Reshaping a nanobody against a PhoU domain protein

A lone tyrosine marks the edge of a mostly helical patch of acidic, amide and aliphatic side chains on the target, a PhoU domain-containing protein from a Methylococcaceae bacterium. The structures here are modeled, and every binding outcome is a prediction drawn from them, not a measurement.

Target: MNRFNSATHISTHFDKELEEIREKVFAMGDLVAQQLDLAIEAFTNGNVELAMQVLKQDDVIDGYESDIDQKCAATIALRQPTGHDLDLLIAVIKVTTELEGIAAKIEGIADITIKLNNSLPADA

Starting nanobody: QVQLQESGGGLVQAGGSLRLSCAASGSTLSISLVTWYRQAPGKQREWVATMYSNGSVLYASSVEGRFTLSRDNAKNTVYLQMNSLKPEDTAVYYCNLRTFLLSYWGQGTQVTVSS

Modelled complex:
């Protein structure tokens, strides 16, 4: 019996799902990096309006995390991957968790900016 | 090599309109974050608007209702439609692209709004 045929077909479909997941992780990372840039700019300039916008955008980051987690869970349930492929999906979940943790710290920066500048006339 | 080219700036009377373009090469805007910033002489850089990869947009309150950010994926270009322009909108406008955790800037385009 030829050992190539079934595994190759299933791997092709799985590769497309993995690439989509990879792209979403990159987009989430890009969003987190932009949120850091905006939070630091707000802190440096005492810009309470921008700090409030950073906090408002956290819902977008939560959306990416939920979507990636849901896609990973669905892929595991549907494909039952093993070995390297399972390790990759577990790594994605871990990376997404760390990105959310970074986003929480960025919210902390925005909160500090608001607290430090609430008594200032610019946005009172 | 990612390159951004802003265009569409110029002189306009208060109440007028301009459309800025940010054309990208070497990267795909549909999977990127695109932000417009502006900087007036002697002032700090100001965030204007951000388009997320899923197409949603957030605006600074100073421009909300007057500016519209849109994307043409076929031309790999983002547009900032600026209506009801005010003298305080006078600035150099910069396009920023973030993809794969990298950040790229255009050279900027001057917008001048006369009273």
């Amino acid at each position: 019996m030829n050992r190539f045929n079934s595994a190759t077909h299933i791997s092709t479909h799985f590769d497309k799902e993995l690439e989509e997941i990879r792209e979403k992780v990159f987009a989430m990372g890009d969003l987190v990096a932009q949120q850091l840039d905006l939070a630091i700019e707000a802190f440096t300039n005492g810009n309470v309006e921008l700090a409030m916008q950073v906090l408002k955008q956290d819902d977008v980051i939560d959306g990416y995390e939920s979507d990636i987690d849901q896609k990973c869970a669905a892929t595991i349930a549907l494909r039952q991957p093993t070995g390297h492929d399972l390790d990759l999906l577990i790594a994605v979940i871990k990376v997404t968790t760390e990105l959310e943790g970074i986003a929480a710290k960025i919210e902390g920066i925005a909160d500090i900016t608001i607290k430090l500048n609430n008594s200032l006339p610019a946005d009172a | 090599q990612v390159q951004l080219q802003e265009s569409g700036g110029g002189l306009v009377q208060a109440g007028g309109s301009l459309r800025l373009s940010c054309a990208a090469s070497g990267s795909t805007l549909s999977i990127s974050l695109v932000t417009w910033y502006r900087q007036a002489p002697g002032k700090q850089r100001e965030w204007v608007a951000t388009m997320y990869s899923n197409g949603s947009v957030l605006y600074a309150s100073s421009v909300e209702g007057r500016f519209t950010l849109s994307r043409d994926n076929a031309k790999n270009t983002v547009y900032l439609q600026m209506n009801s322009l005010k003298p305080e909108d006078t600035a150099v406008y910069y396009c920023n692209l973030r993809t794969f955790l990298l950040s790229y800037w255009g050279q900027g385009t001057q917008v001048t709004v006369s009273s």

Numbering runs sequentially along each chain, without an antibody scheme. Each design is built on and compared with the best so far, the parent sequence.

The first design is S53K in CDR2, where the serine grazes target Ala27 and Tyr64. In its presence, predicted binding appears diminished. No reliable pose emerges, so the cause is unclear.

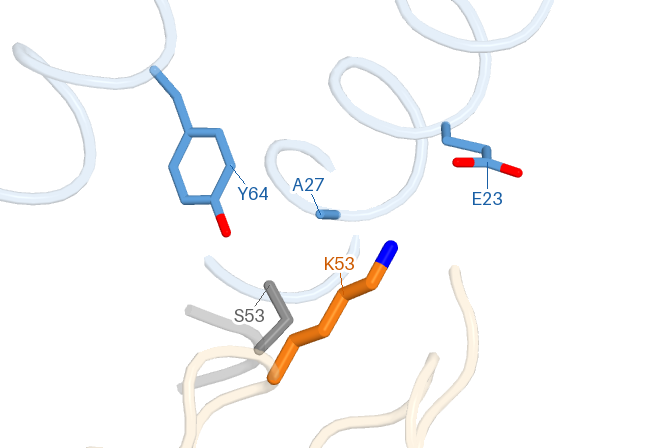
S53K near target Glu23, Ala27 and Tyr64, with the old side chain gray, the new one orange and target residues blue. In every panel, a dashed line is a polar contact in that particular model; the text follows the consensus of the predictions, so the two can differ.

L33T/S53I changes the same serine along with CDR1 Leu33, which rests against target Asp30 and Leu31. Following the pair, the modeled complex is less stable. Its geometry is uncertain, and neither substitution can be blamed alone.

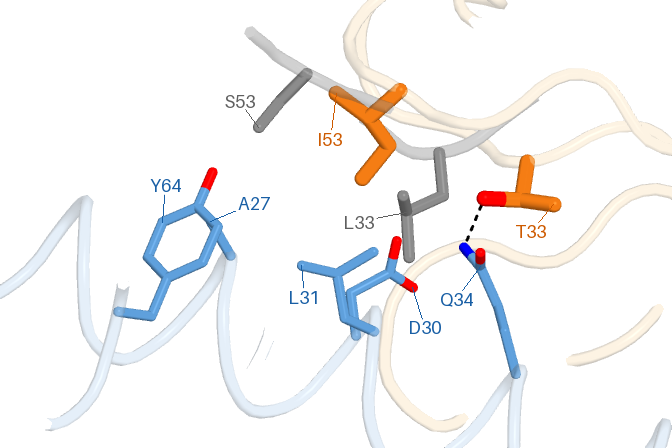
L33T/S53I with target Ala27, Asp30, Leu31 and Tyr64.

S53N/R98N replaces Ser53 and CDR3 Arg98, which contacts target Asp30 and Ala33 and forms a salt bridge with Asp37. Afterward, predicted binding is reduced. Losing a positive charge beside these acids may hurt, but there is no dependable pose and the two effects cannot be separated.

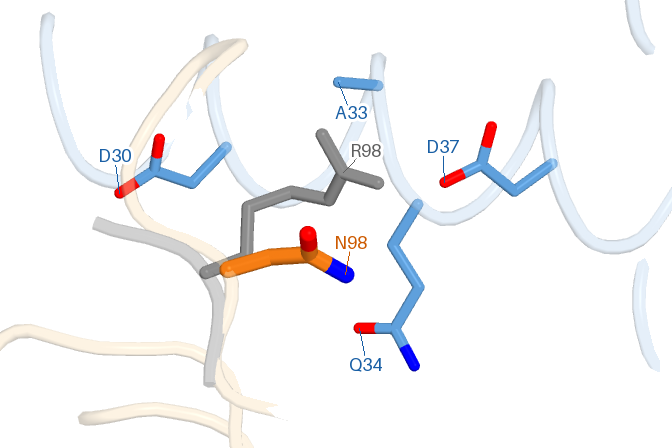
R98N laid onto the parent pose, with target Asp30, Ala33 and Asp37.

Y52R replaces a CDR2 tyrosine lying against target Leu31 and Gln57. With arginine present, predicted binding appears essentially unaffected, so the parent sequence stays. Arginine keeps both contacts and hydrogen bonds to target Gln35 and Gln57. The pose shifts, adding hydrogen bonds elsewhere but breaking salt bridges to target Asp37 and Glu41, so gains and losses may cancel.

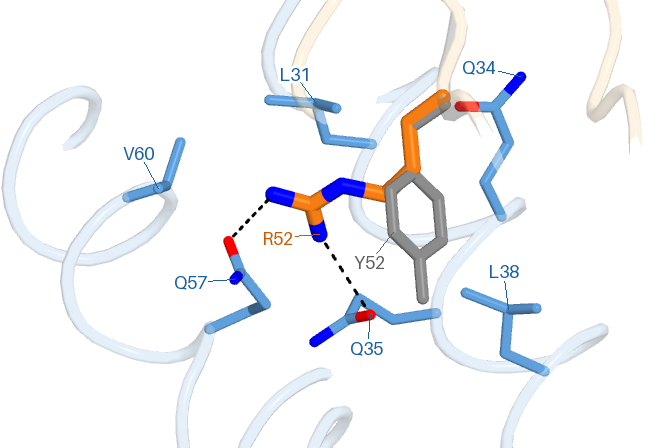
Y52R with target Leu31, Gln35 and Gln57, the old binder laid onto the new pose.

S53T/Y59F alters two marginal CDR2 contacts: Ser53, and Tyr59, which brushes target Gln53. Following these substitutions, the modeled complex is about equally stable, and neither is kept. Threonine skims target Tyr64 and phenylalanine makes no lasting contact, suggesting that little changes at the interface.

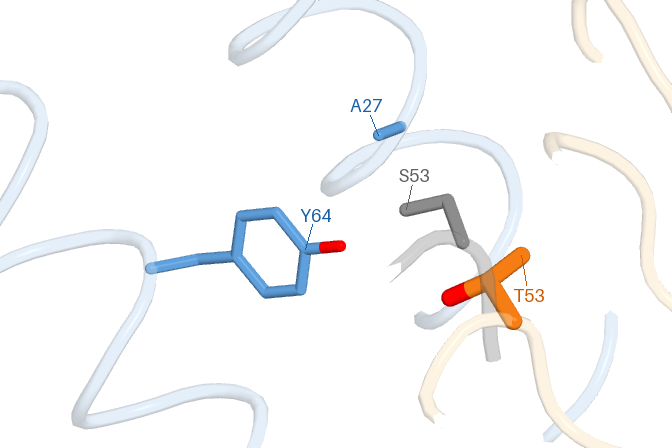
S53T beside target Ala27 and Tyr64.

L33S/T50Q shrinks Leu33 and lengthens CDR2 Thr50, which just reaches target Gln34. After this change, computed binding is reduced. The binder has no clear placement; lost leucine packing is plausible, but the glutamine could also contribute.

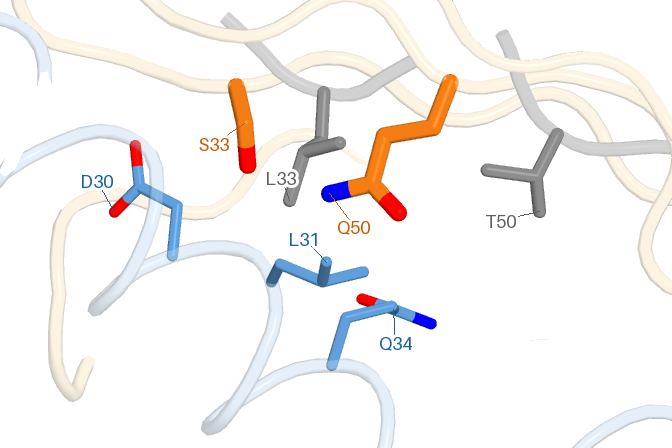
L33S/T50Q with target Asp30, Leu31 and Gln34.

T35E puts an acid in CDR1, where threonine lightly contacts target Gln34. In its presence, predicted binding appears diminished. Repulsion from the acidic surface is conceivable, though no trustworthy pose supports it.

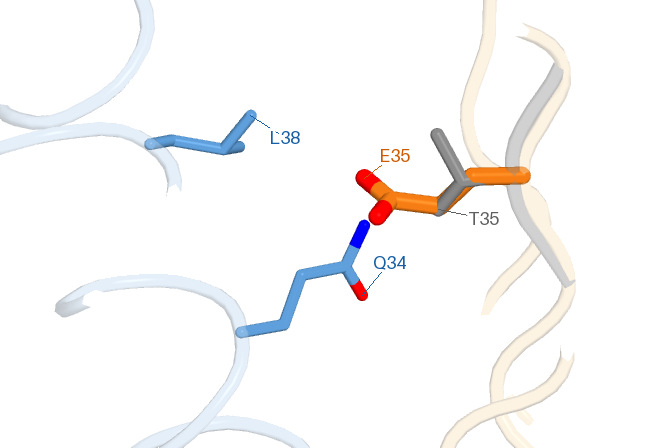
T35E laid onto the parent pose, with target Gln34 and Leu38.

T35R gives the same position the opposite charge. Following it, the modeled complex is less stable, again without a settled pose. Since both charges lose, the simpler inference is that this position prefers a small, neutral residue.

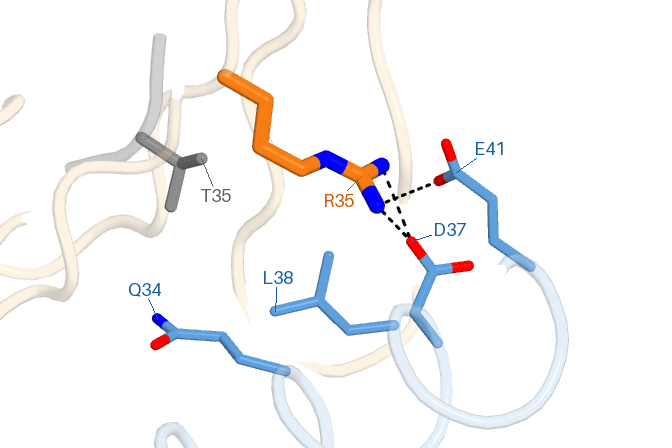
T35R with target Gln34, Asp37, Leu38 and Glu41.

L33K puts lysine in place of the leucine against target Asp30 and Leu31. Afterward, predicted binding is reduced. The new contacts are uncertain, but a positive charge apparently cannot stand in for branched hydrophobic packing, even near an acid.

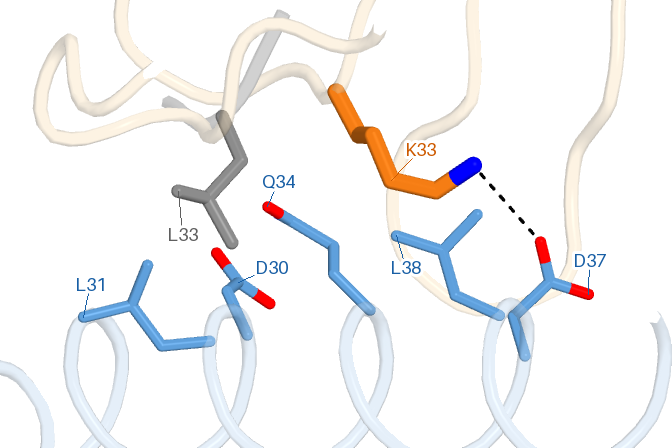
L33K with target Asp30, Leu31, Gln34 and Leu38.

T99N changes a CDR3 threonine that grazes target Asp30. With asparagine present, predicted binding appears enhanced, and this becomes the parent sequence. Asn99 has no persistent target contact, so its effect is probably indirect. The pose shifts: framework Tyr37 gains a hydrogen bond to target Glu41, while binder Phe100 leaves target Phe26.

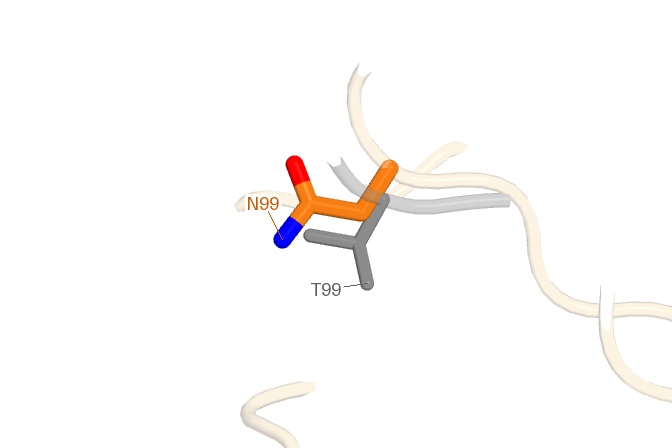
T99N, the old binder laid onto the new pose, with no target residue near enough to draw.

S56P removes a CDR2 serine that now hydrogen bonds to target Gln57. Following it, the modeled complex is less stable. Proline meets target Val60, but the pose moves, separating binder Thr50 from target Leu38 and binder Tyr52 from target Gln35. The missing hydroxyl and a constrained backbone may both matter.

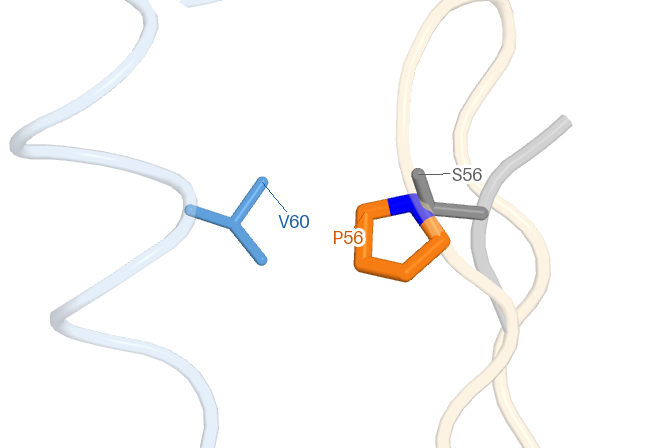
S56P near target Val60, the old binder laid onto the new pose.

L33R/Y52H changes two well-packed residues. Leu33 now sits against target Gln34 and Leu38, while Tyr52 spans target Leu31, Gln34, Gln35, Leu38 and Gln57 and hydrogen bonds to Gln35. After both substitutions, predicted binding is greatly reduced. No reliable pose remains, perhaps because their shared hydrophobic contact is disrupted, though each one's part is unknown.

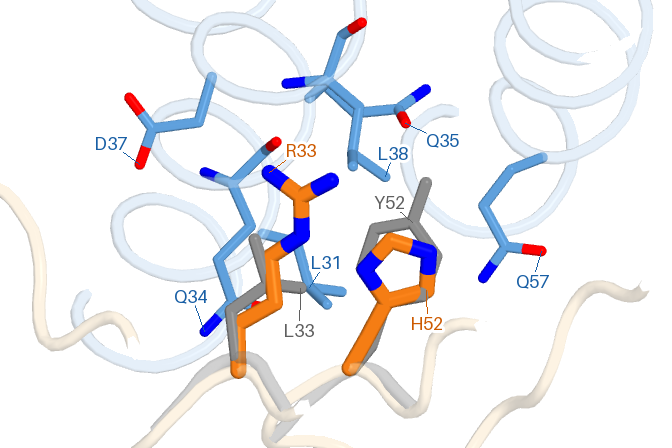
L33R/Y52H laid onto the parent pose, with target Leu31, Gln34, Gln35 and Leu38.

L33Q alone swaps that leucine for a polar residue of similar size. In its presence, predicted binding appears sharply diminished. The model cannot place the binder with confidence, but a need for nonpolar packing would fit every replacement tried here.

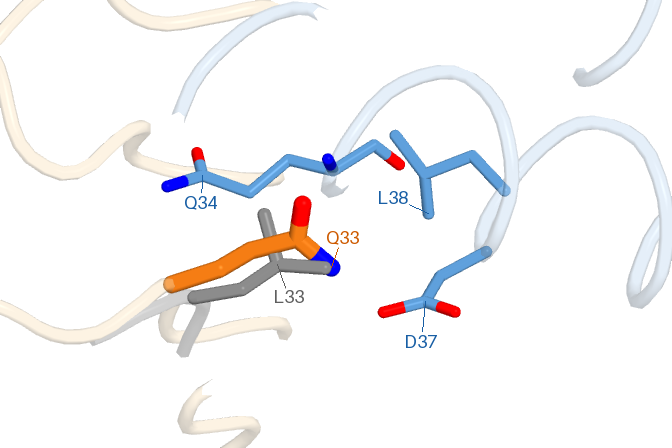
L33Q with target Gln34, Asp37 and Leu38.

S32E replaces a CDR1 serine in glancing contact with target Gln34. Following it, the modeled complex is far less stable. Without a dependable pose, crowding or repulsion from target Asp30 is only a guess.

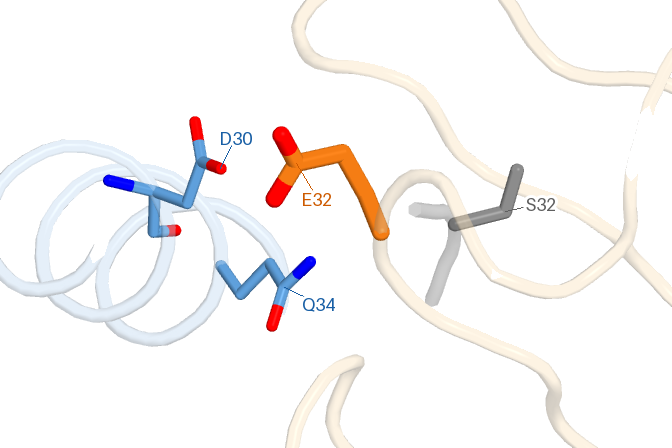
S32E laid onto the parent pose, with target Asp30 and Gln34.

S32A/R98K changes that serine and Arg98, which now leans on target Asp37. Afterward, computed binding is enhanced, and both join T99N in the parent sequence. Alanine still grazes target Gln34 and lysine still lies against Asp37, so the contacts neither explain the gain nor assign the credit.

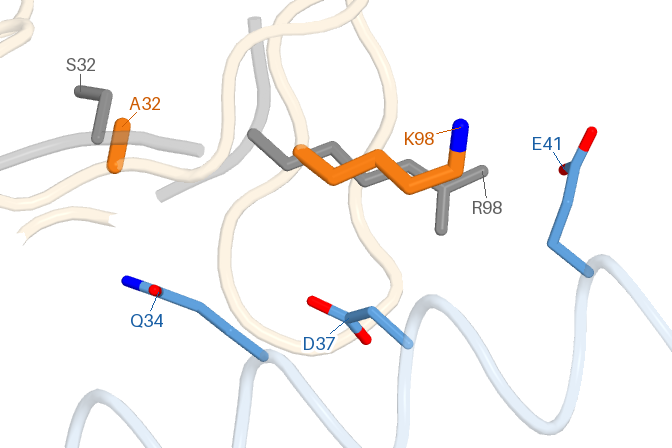
S32A/R98K with target Gln34, Asp37 and Glu41.

Y52L puts a smaller hydrophobe in place of the tyrosine spanning target Leu31, Leu38 and the nearby glutamines. With leucine present, predicted binding appears diminished. It only skims target Leu31, Gln34 and Gln35, and binder Thr50 loses target Leu38. Hydrophobicity seems insufficient without the ring's reach and hydroxyl.

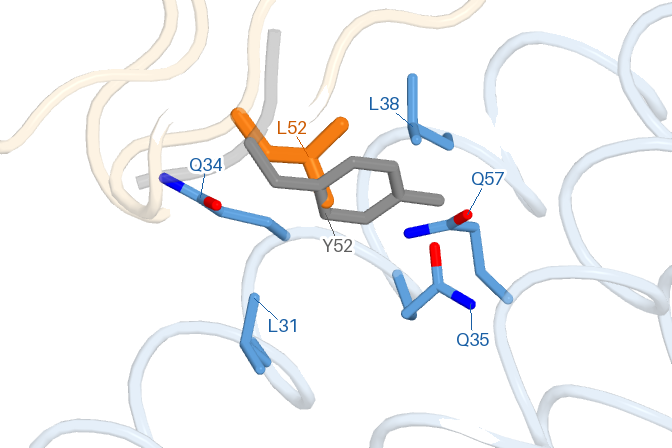
Y52L with target Leu31, Gln34, Gln35 and Leu38.

I31R replaces a CDR1 isoleucine that scarcely reaches target Asp30 and Gln34. Following it, the modeled complex is more stable, and the substitution is carried forward. Arginine forms a salt bridge with target Asp30, probably turning a marginal contact into a useful charge pair.

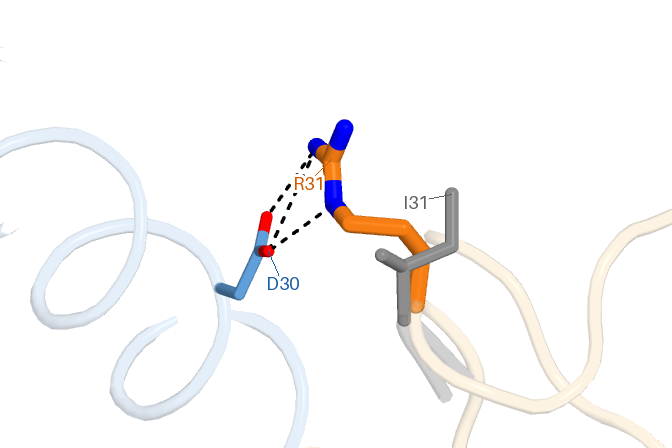
I31R beside target Asp30.

Y52R returns on this parent sequence, where the tyrosine retains its broad packing and its bond to target Gln35. After the substitution, predicted binding is reduced. Arginine contacts target Leu31 and hydrogen bonds to Gln35 and Gln57, and binder Arg31 gains a backbone hydrogen bond to target Gln34. However, position 52 no longer covers target Gln34 and Leu38. The starting tyrosine lacked that packing, which may be why the same swap is neutral there.

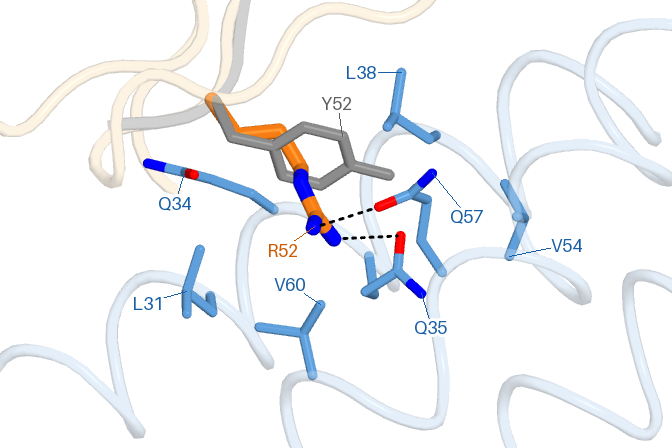
Y52R with target Leu31, Gln34, Gln35, Leu38 and Gln57.

The best design overall is I31R/S32A/R98K/T99N, with a confidently modeled interface and far better predicted binding than the start.

Final sequence: QVQLQESGGGLVQAGGSLRLSCAASGSTLSRALVTWYRQAPGKQREWVATMYSNGSVLYASSVEGRFTLSRDNAKNTVYLQMNSLKPEDTAVYYCNLKNFLLSYWGQGTQVTVSS

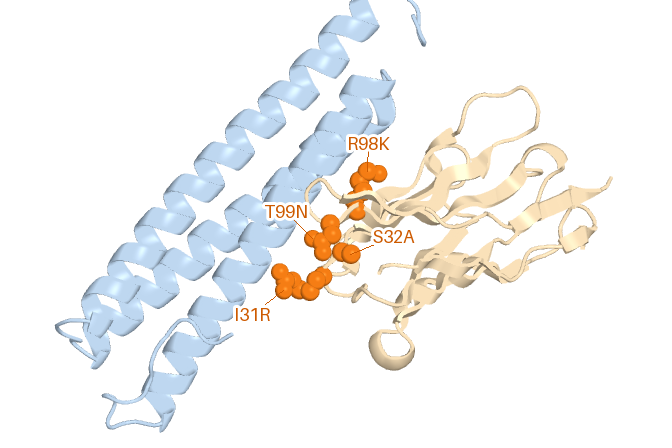
The final complex, with the target pale blue, the binder pale orange and side chains that differ from the start as orange spheres.

Against this target, the predictions favor a hydrophobic center flanked by polar and positive groups. At the center, binder Leu33 supplies nonpolar packing against target Gln34 and Leu38, while binder Tyr52 offers a broad ring and a hydroxyl for target Gln35. Around them, binder Arg31 pairs with target Asp30, and in the final model binder Tyr37, Arg45 and Lys98 converge on target Glu41. Framework Trp47 and Ser61 extend the interface around target Glu49, although neither is varied.

The predictions also favor asparagine at binder position 99 and small, neutral residues at 32, 35 and 53. They argue against polar or charged replacements for Leu33, giving up Tyr52, glutamate at 32, long charged side chains at 35, lysine at 53 and proline at 56. Although the surface is acidic, added positive charge seems to help only where it reaches an acid without sacrificing packing.